A helical minibinder for a Heliorestis nucleotidyltransferase domain-containing protein

Target sequence: MADSFEIKKQKPQIEKIAQKYNLQLLILIGSYGQAHFRPGISDIDLAFLSDKRITPEQQLQLIVDLALLFQSDKIDLINLQISSGLMKFEVVTKGRLLYEKEQGDFYRYSLYAQRYYYDTKKFRDQRKAYLQSRLEG

Starting binder: MSEEEKKRAVENRGRIILGVARRFFRKNREDATEEIEELERKFEEIAAKGLALEESYEAQDREFDKFLAKMKRKREAQ

Predicted structure:
Amino acid sequence: MADSFEIKKQKPQIEKIAQKYNLQLLILIGSYGQAHFRPGISDIDLAFLSDKRITPEQQLQLIVDLALLFQSDKIDLINLQISSGLMKFEVVTKGRLLYEKEQGDFYRYSLYAQRYYYDTKKFRDQRKAYLQSRLEG
Amino acid sequence: MSEEEKKRAVENRGRIILGVARRFFRKNREDATEEIEELERKFEEIAAKGLALEESYEAQDREFDKFLAKMKRKREAQ
């Protein structure tokens, strides 16, 4: 997916922020940089992954840095480390990569998140079928 | 950059920081205390005034850092 002109201009500062917080991934979700995005009204949804646990204070600091970069206080930030399997899946299938620490990190995480989601879906479907058969009996 | 543009930029920076803090505290309401609410109110005053004209982005950052450090000390004392 091609980055918007604004996102491309913002890449150096995005890298600086990601390095400051030791991020592995930063991923944009939703409409920012696209035609239907409404400045000042639309939320800017971001997801991040880091090796270390980020404290609430560090997360607020990260949100402030991102808000100043995007010139919007409507930042929603998702920590992929603690998010649900469904959220991980949504982020990697619908998100746009802003930063990866090492080349290929997003691709490898995307494979992990999608495989995890589909593997657990199989168990969820098997459990659903099992429970359904027990209720009918 | 003109002096009016610089002033608007400082005021806008403060507005963004304040908005982020308000959203953050809203989402973490159950951890709020009188001390944290007082600090939020103080930060609101600074950000809303845009700091004095002789203040800079660095001054705004220092005040925000003091606030975060106090939040961390409060949380760790629990």

The site centres on a target helix whose Pro56, Leu60, Ile63, Val64, Ala67 and Leu68 form a nonpolar stripe, with Glu57 and Gln61 alongside. Nearby loops and a strand supply Asp43, Gln71, Asp73, Lys74 and Asp76. The binder starts with helices 1 and 3 against this surface. All structures and binding changes here come from a computational model, with none measured.

Round 1. The I16L, I17E variant is predicted to lose much of its affinity. These helix 1 isoleucines both lie against target Leu68, and Ile16 also reaches Ala67, Gln71 and Asp73. Afterwards no reliable bound arrangement emerges. A charge on a nonpolar patch is a plausible cause, though the changes are not separated. The starting design remains the incumbent.

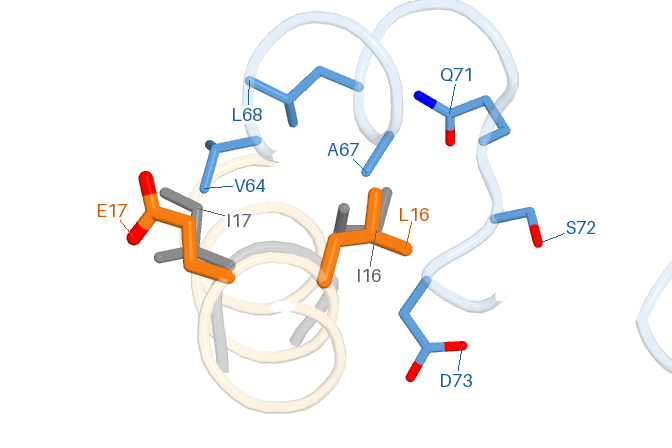
I16L and I17E near target Val64, Ala67, Leu68 and Gln71, with old side chains gray, new ones orange and target residues blue. Here and below, any dashes link polar atoms that lie close in one sampled model; the text follows the consensus of the predictions, so the two can differ.

Round 2. For V20A, the computed binding call is improved. In helix 1, Val20 touches target Ile63, Val64 and Asp73, whereas alanine keeps only Asp73. Binder Lys72 leaves target Glu57, but binder Ile17, Phe24 and Phe25 gain target Val64, Gln59 and Leu60, respectively. The smaller side chain may let the helix settle more snugly. V20A joins the incumbent.

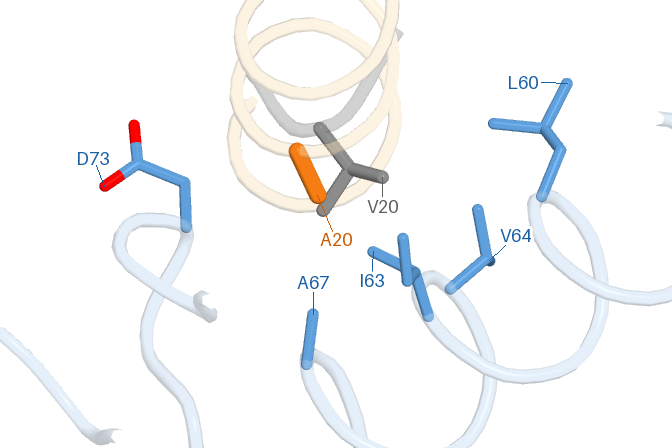
V20A beside target Ile63, Val64 and Asp73.

Round 3. F24E with L39K seems to hurt predicted binding badly. Binder Phe24 (helix 1) covers target Gln59, Leu60 and Ile63, while Leu39 (helix 2) meets Pro56, Glu57 and Leu60. With both charged, the model cannot place the binder with confidence, perhaps because burying charges here is costly. Neither change is kept.

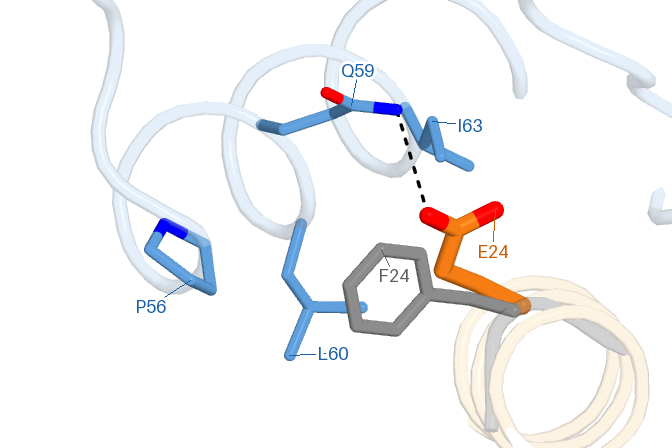
F24E near target Pro56, Gln59, Leu60 and Ile63.

Round 4. The S56A variant is expected to keep its affinity. Neither side chain at this helix 3 position makes a lasting target contact, although the binder shifts and its Met71 leaves target Glu57. The incumbent stands.

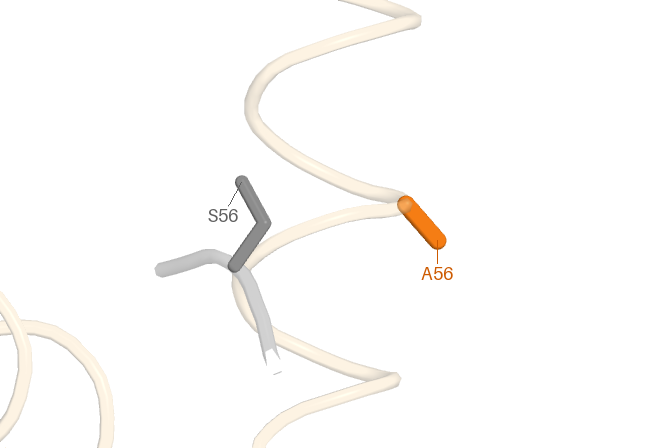
S56A, with the old binder laid onto the new pose and no target residue close enough to draw.

Round 5. For L68M with R75Q, both in helix 3, modelled binding is about unchanged. Binder Leu68 has a backbone hydrogen bond to target Gln61, which methionine replaces with side-chain packing. Binder Arg75 rests on target Gln58, which glutamine only grazes. The pair is dropped.

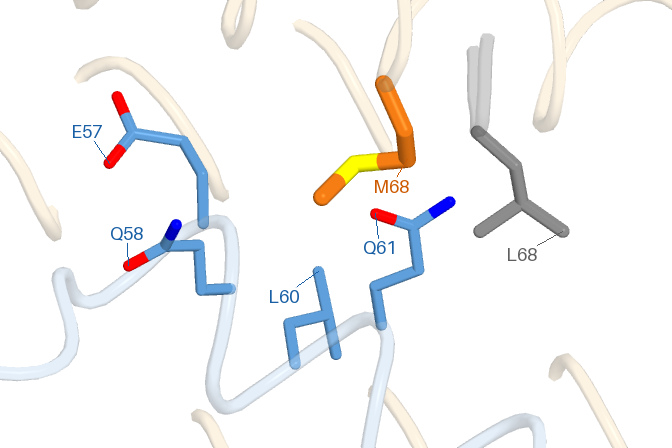
L68M near target Glu57, Leu60 and Gln61, with the old binder laid onto the new pose.

Round 6. S56A with R75A seems to help predicted binding greatly. Binder position 75 gives up target Gln58, and neither helix 3 alanine holds a target contact. Elsewhere, binder Phe24 moves from target Gln59 to Pro56, binder Leu68 gains target Leu60, and binder Lys72 regains target Glu57. Binder Glu35 and Ile36 leave target Pro56.

Since S56A alone was neutral, the gain may need R75A or the combination, perhaps through reseating of the binder. Both changes join V20A in the incumbent.

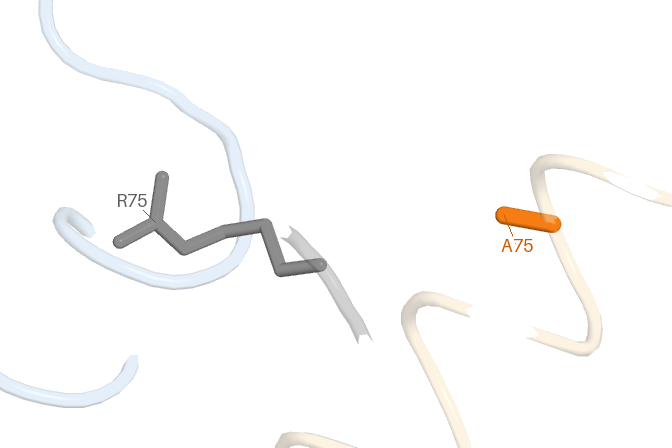
R75A, with the old binder laid onto the new pose and no target residue within drawing range.

Round 7. The F25L variant holds its predicted affinity. This helix 1 position loses its contact with target Leu60, while binder Phe24 picks up target Gln59. The ring at 25 appears dispensable, but the incumbent retains it.

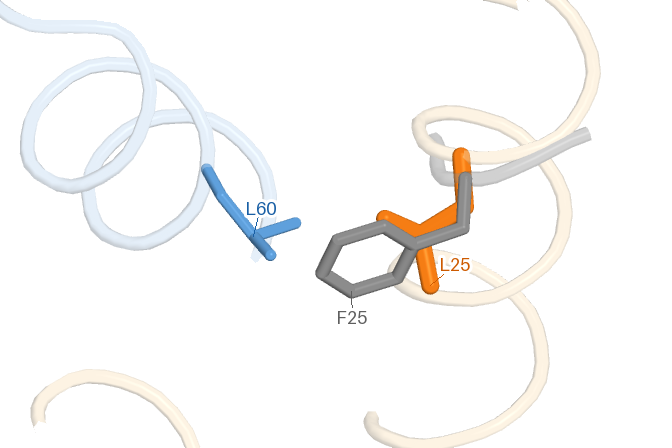
F25L beside target Leu60.

Round 8. For G19H with L68Y, the computed call is much weakened. In helix 1, Gly19 only brushes target Asp73, whereas histidine contacts it and forms a hydrogen bond. In helix 3, tyrosine keeps target Leu60, trades Gln61 for Glu57, and hydrogen-bonds to the Glu57 backbone. The added bonds do not explain the loss, though either larger side chain might crowd the interface. Both are discarded.

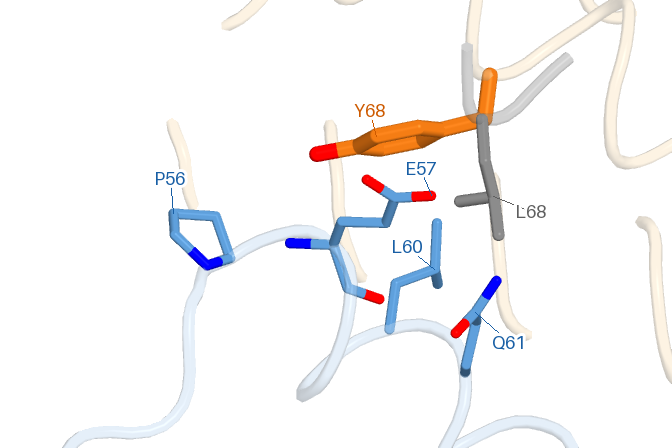
L68Y among target Pro56, Glu57, Leu60 and Gln61.

Round 9. F25M with A75R seems not to matter for modelled binding. Methionine in helix 1 loosens the contact with target Leu60. The restored helix 3 arginine lies on target Pro56 and forms a salt bridge with Glu57, which binder Leu68 now also touches. Its harmless return cautions against crediting round 6 to arginine removal alone. The incumbent stays.

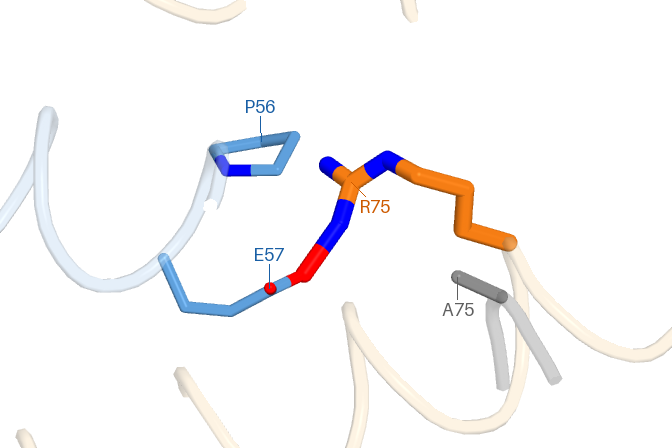
A75R beside target Pro56 and Glu57.

Round 10. The R13E, A20M variant suffers a large predicted loss of affinity. In helix 1, glutamate still meets target Leu68, as Arg13 does. Methionine turns the light touches of Ala20 into packing against target Ile63, Ala67, Asp73 and Ile75. Bulk at 20 may hold the helix away, consistent with round 2, but the charge reversal near an acidic region could also contribute. The pair is rejected.

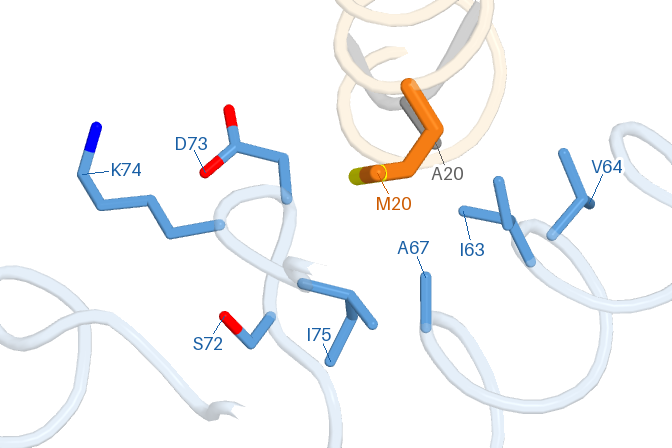
A20M among target Ile63, Ala67, Asp73 and Ile75.

Round 11. For D65T with L68I, both in helix 3, predicted binding stays level. Threonine loses the hydrogen bond from binder Asp65 to target Gln61. Isoleucine keeps Gln61 but exchanges target Leu60 for Glu57, and binder Phe24 leaves target Pro56. The hydrogen bond looks optional. Neither change is adopted.

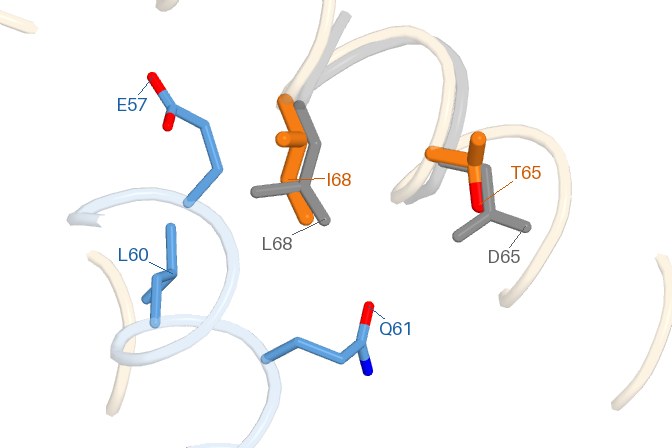
L68I and D65T near target Glu57, Leu60 and Gln61.

Round 12. R13V with F25W appears to hurt computed binding severely. These helix 1 positions keep their partners, target Leu68 and Leu60 respectively, but binder Ile17 loses target Val64. The contacts say little about so large a drop; lost positive charge and the bigger ring are both candidates. The incumbent is retained.

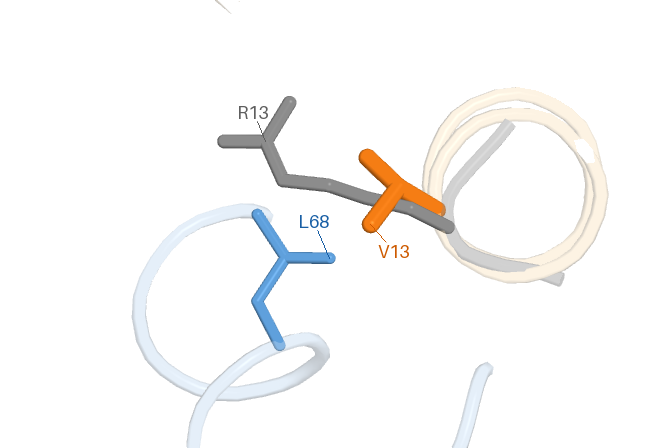
R13V beside target Leu68.

Round 13. The R23A variant keeps its modelled affinity. In helix 1, Arg23 forms salt bridges with target Asp43 and Asp76 and rests on Lys74, while alanine merely skims Ile63, Ile75 and Asp76. Binder Phe24 and Leu68 lose target Ile63 and Gln61, respectively. However, binder Arg15 gains a salt bridge to target Asp73 and binder Ile16 reaches target Ser72, which may compensate. The incumbent keeps Arg23.

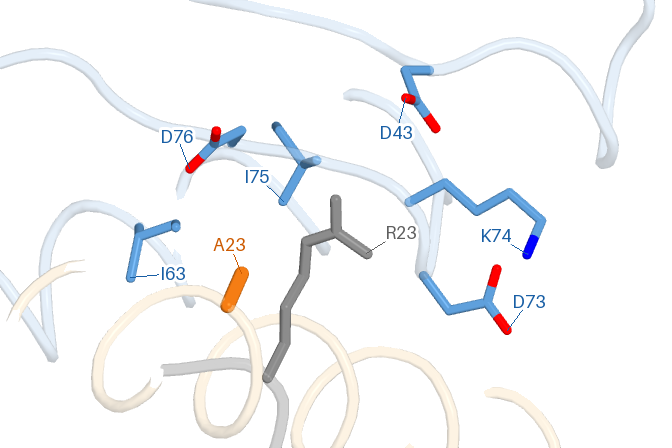
R23A near target Asp43, Lys74 and Asp76.

Round 14. For G19L with L68P, the predicted call is sharply weakened. Leucine at helix 1 position 19 presses on target Asp73, while proline in helix 3 abandons target Leu60 and Gln61. Binder Phe64 loses target Leu60 and Val64, and binder Lys72 loses target Glu57, despite some gains on helices 1 and 2. Proline probably distorts helix 3, although this round also shares an enlarged position 19 with round 8. Neither change is kept.

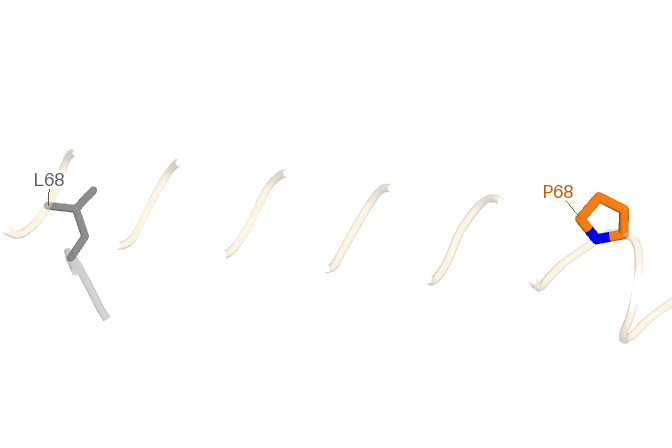
L68P, with the old binder laid onto the new pose and no target residue near enough to show.

Round 15. R13I with I16Q, both in helix 1, seems very damaging to predicted binding. Position 13 still touches target Leu68. Glutamine keeps target Leu68 and Gln71 but loses Ala67, and binder Asn12 loses its hydrogen bond to Gln71. A polar amide may suit this patch poorly, though Arg13 is again missing, as in rounds 10 and 12. The incumbent stands.

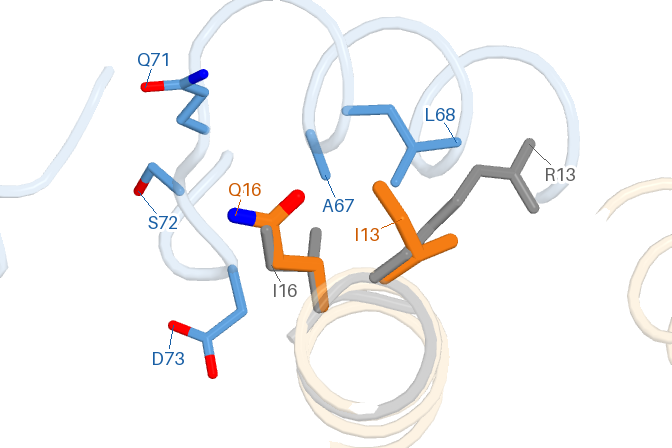
I16Q and R13I near target Ala67, Leu68 and Gln71.

Round 16. The F24W, K27R variant is predicted to retain its affinity. Both helix 1 changes preserve chemistry and partners: tryptophan covers target Pro56, Leu60 and Ile63, and arginine keeps the salt bridge to Asp76. Binder Ala20 also settles against target Asp73. The pair is tolerated but not carried forward.

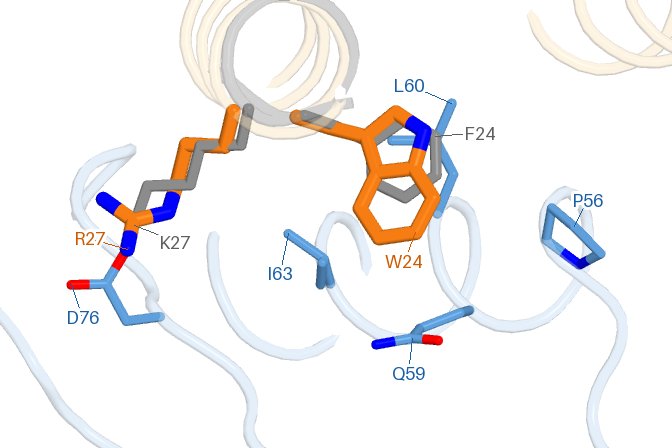
F24W and K27R near target Pro56, Leu60, Ile63 and Asp76.

Round 17. For F64I with D65G, the computed call is essentially unchanged. Isoleucine gives up the packing of binder Phe64 on target Leu60 and Val64 and only grazes Gln61, while glycine loses the Gln61 hydrogen bond. This part of helix 3 seems to contribute less than its contacts suggest. The incumbent stays.

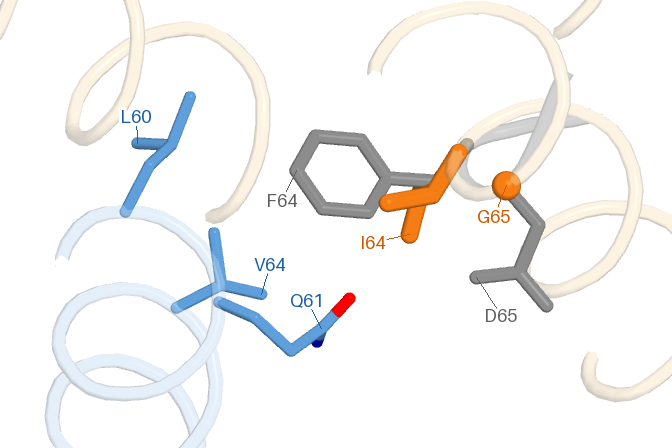
F64I and D65G near target Leu60, Gln61 and Val64.

Round 18. N12M with R23V, both in helix 1, seems to hurt modelled binding. Methionine loses the hydrogen bond to target Gln71, and valine forfeits the salt bridges to Asp43 and Asp76, just brushing Asp73 and Ile75. Binder Phe24 gains target Gln59, while binder Leu68 loses target Gln61. Since R23A was tolerated, suspicion falls on losing Asn12 or on valine's poor helix propensity. The pair is dropped.

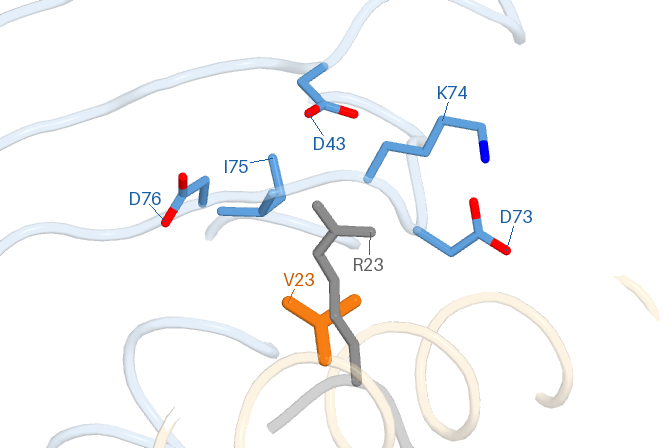
R23V near target Asp43, Asp73, Ile75 and Asp76.

The best design is the round 6 incumbent, carrying V20A, S56A and R75A. It is predicted to bind far better than the start, with a confidently modelled interface.

Final binder: MSEEEKKRAVENRGRIILGAARRFFRKNREDATEEIEELERKFEEIAAKGLALEEAYEAQDREFDKFLAKMKRKAEAQ

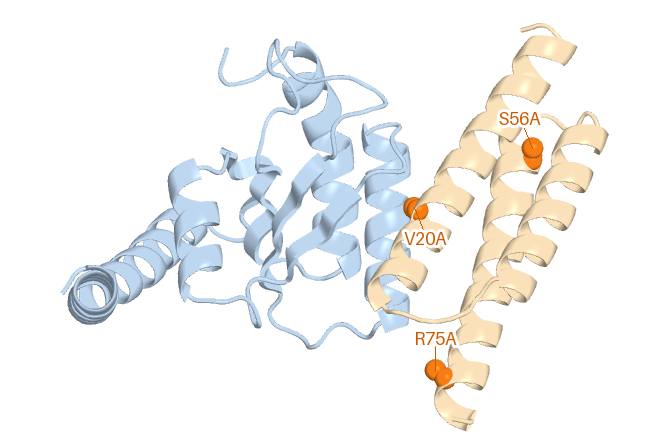
The final complex, with the target pale blue, the binder pale orange and side chains that differ from the start as orange spheres.

The predictions favor a binder whose helix 1 carries the interface along the target's nonpolar stripe. That means isoleucines at binder positions 16 and 17 near target Val64, Ala67 and Leu68, a small alanine at 20, and an aromatic ring at 24 over target Pro56, Leu60 and Ile63. At the edges, they favor keeping binder Asn12 for target Gln71, Arg13 beside target Leu68, and a positive side chain at 27 for target Asp76.

On helix 3, the favored design has a medium-sized nonpolar residue at 68 and alanines at 56 and 75 together. Binder positions 23, 25, 64 and 65 tolerate some substitutions. The predictions argue against charged or polar residues in the nonpolar core, bulk at binder positions 19 and 20, and proline or tyrosine at 68, although these warnings mostly rest on paired changes.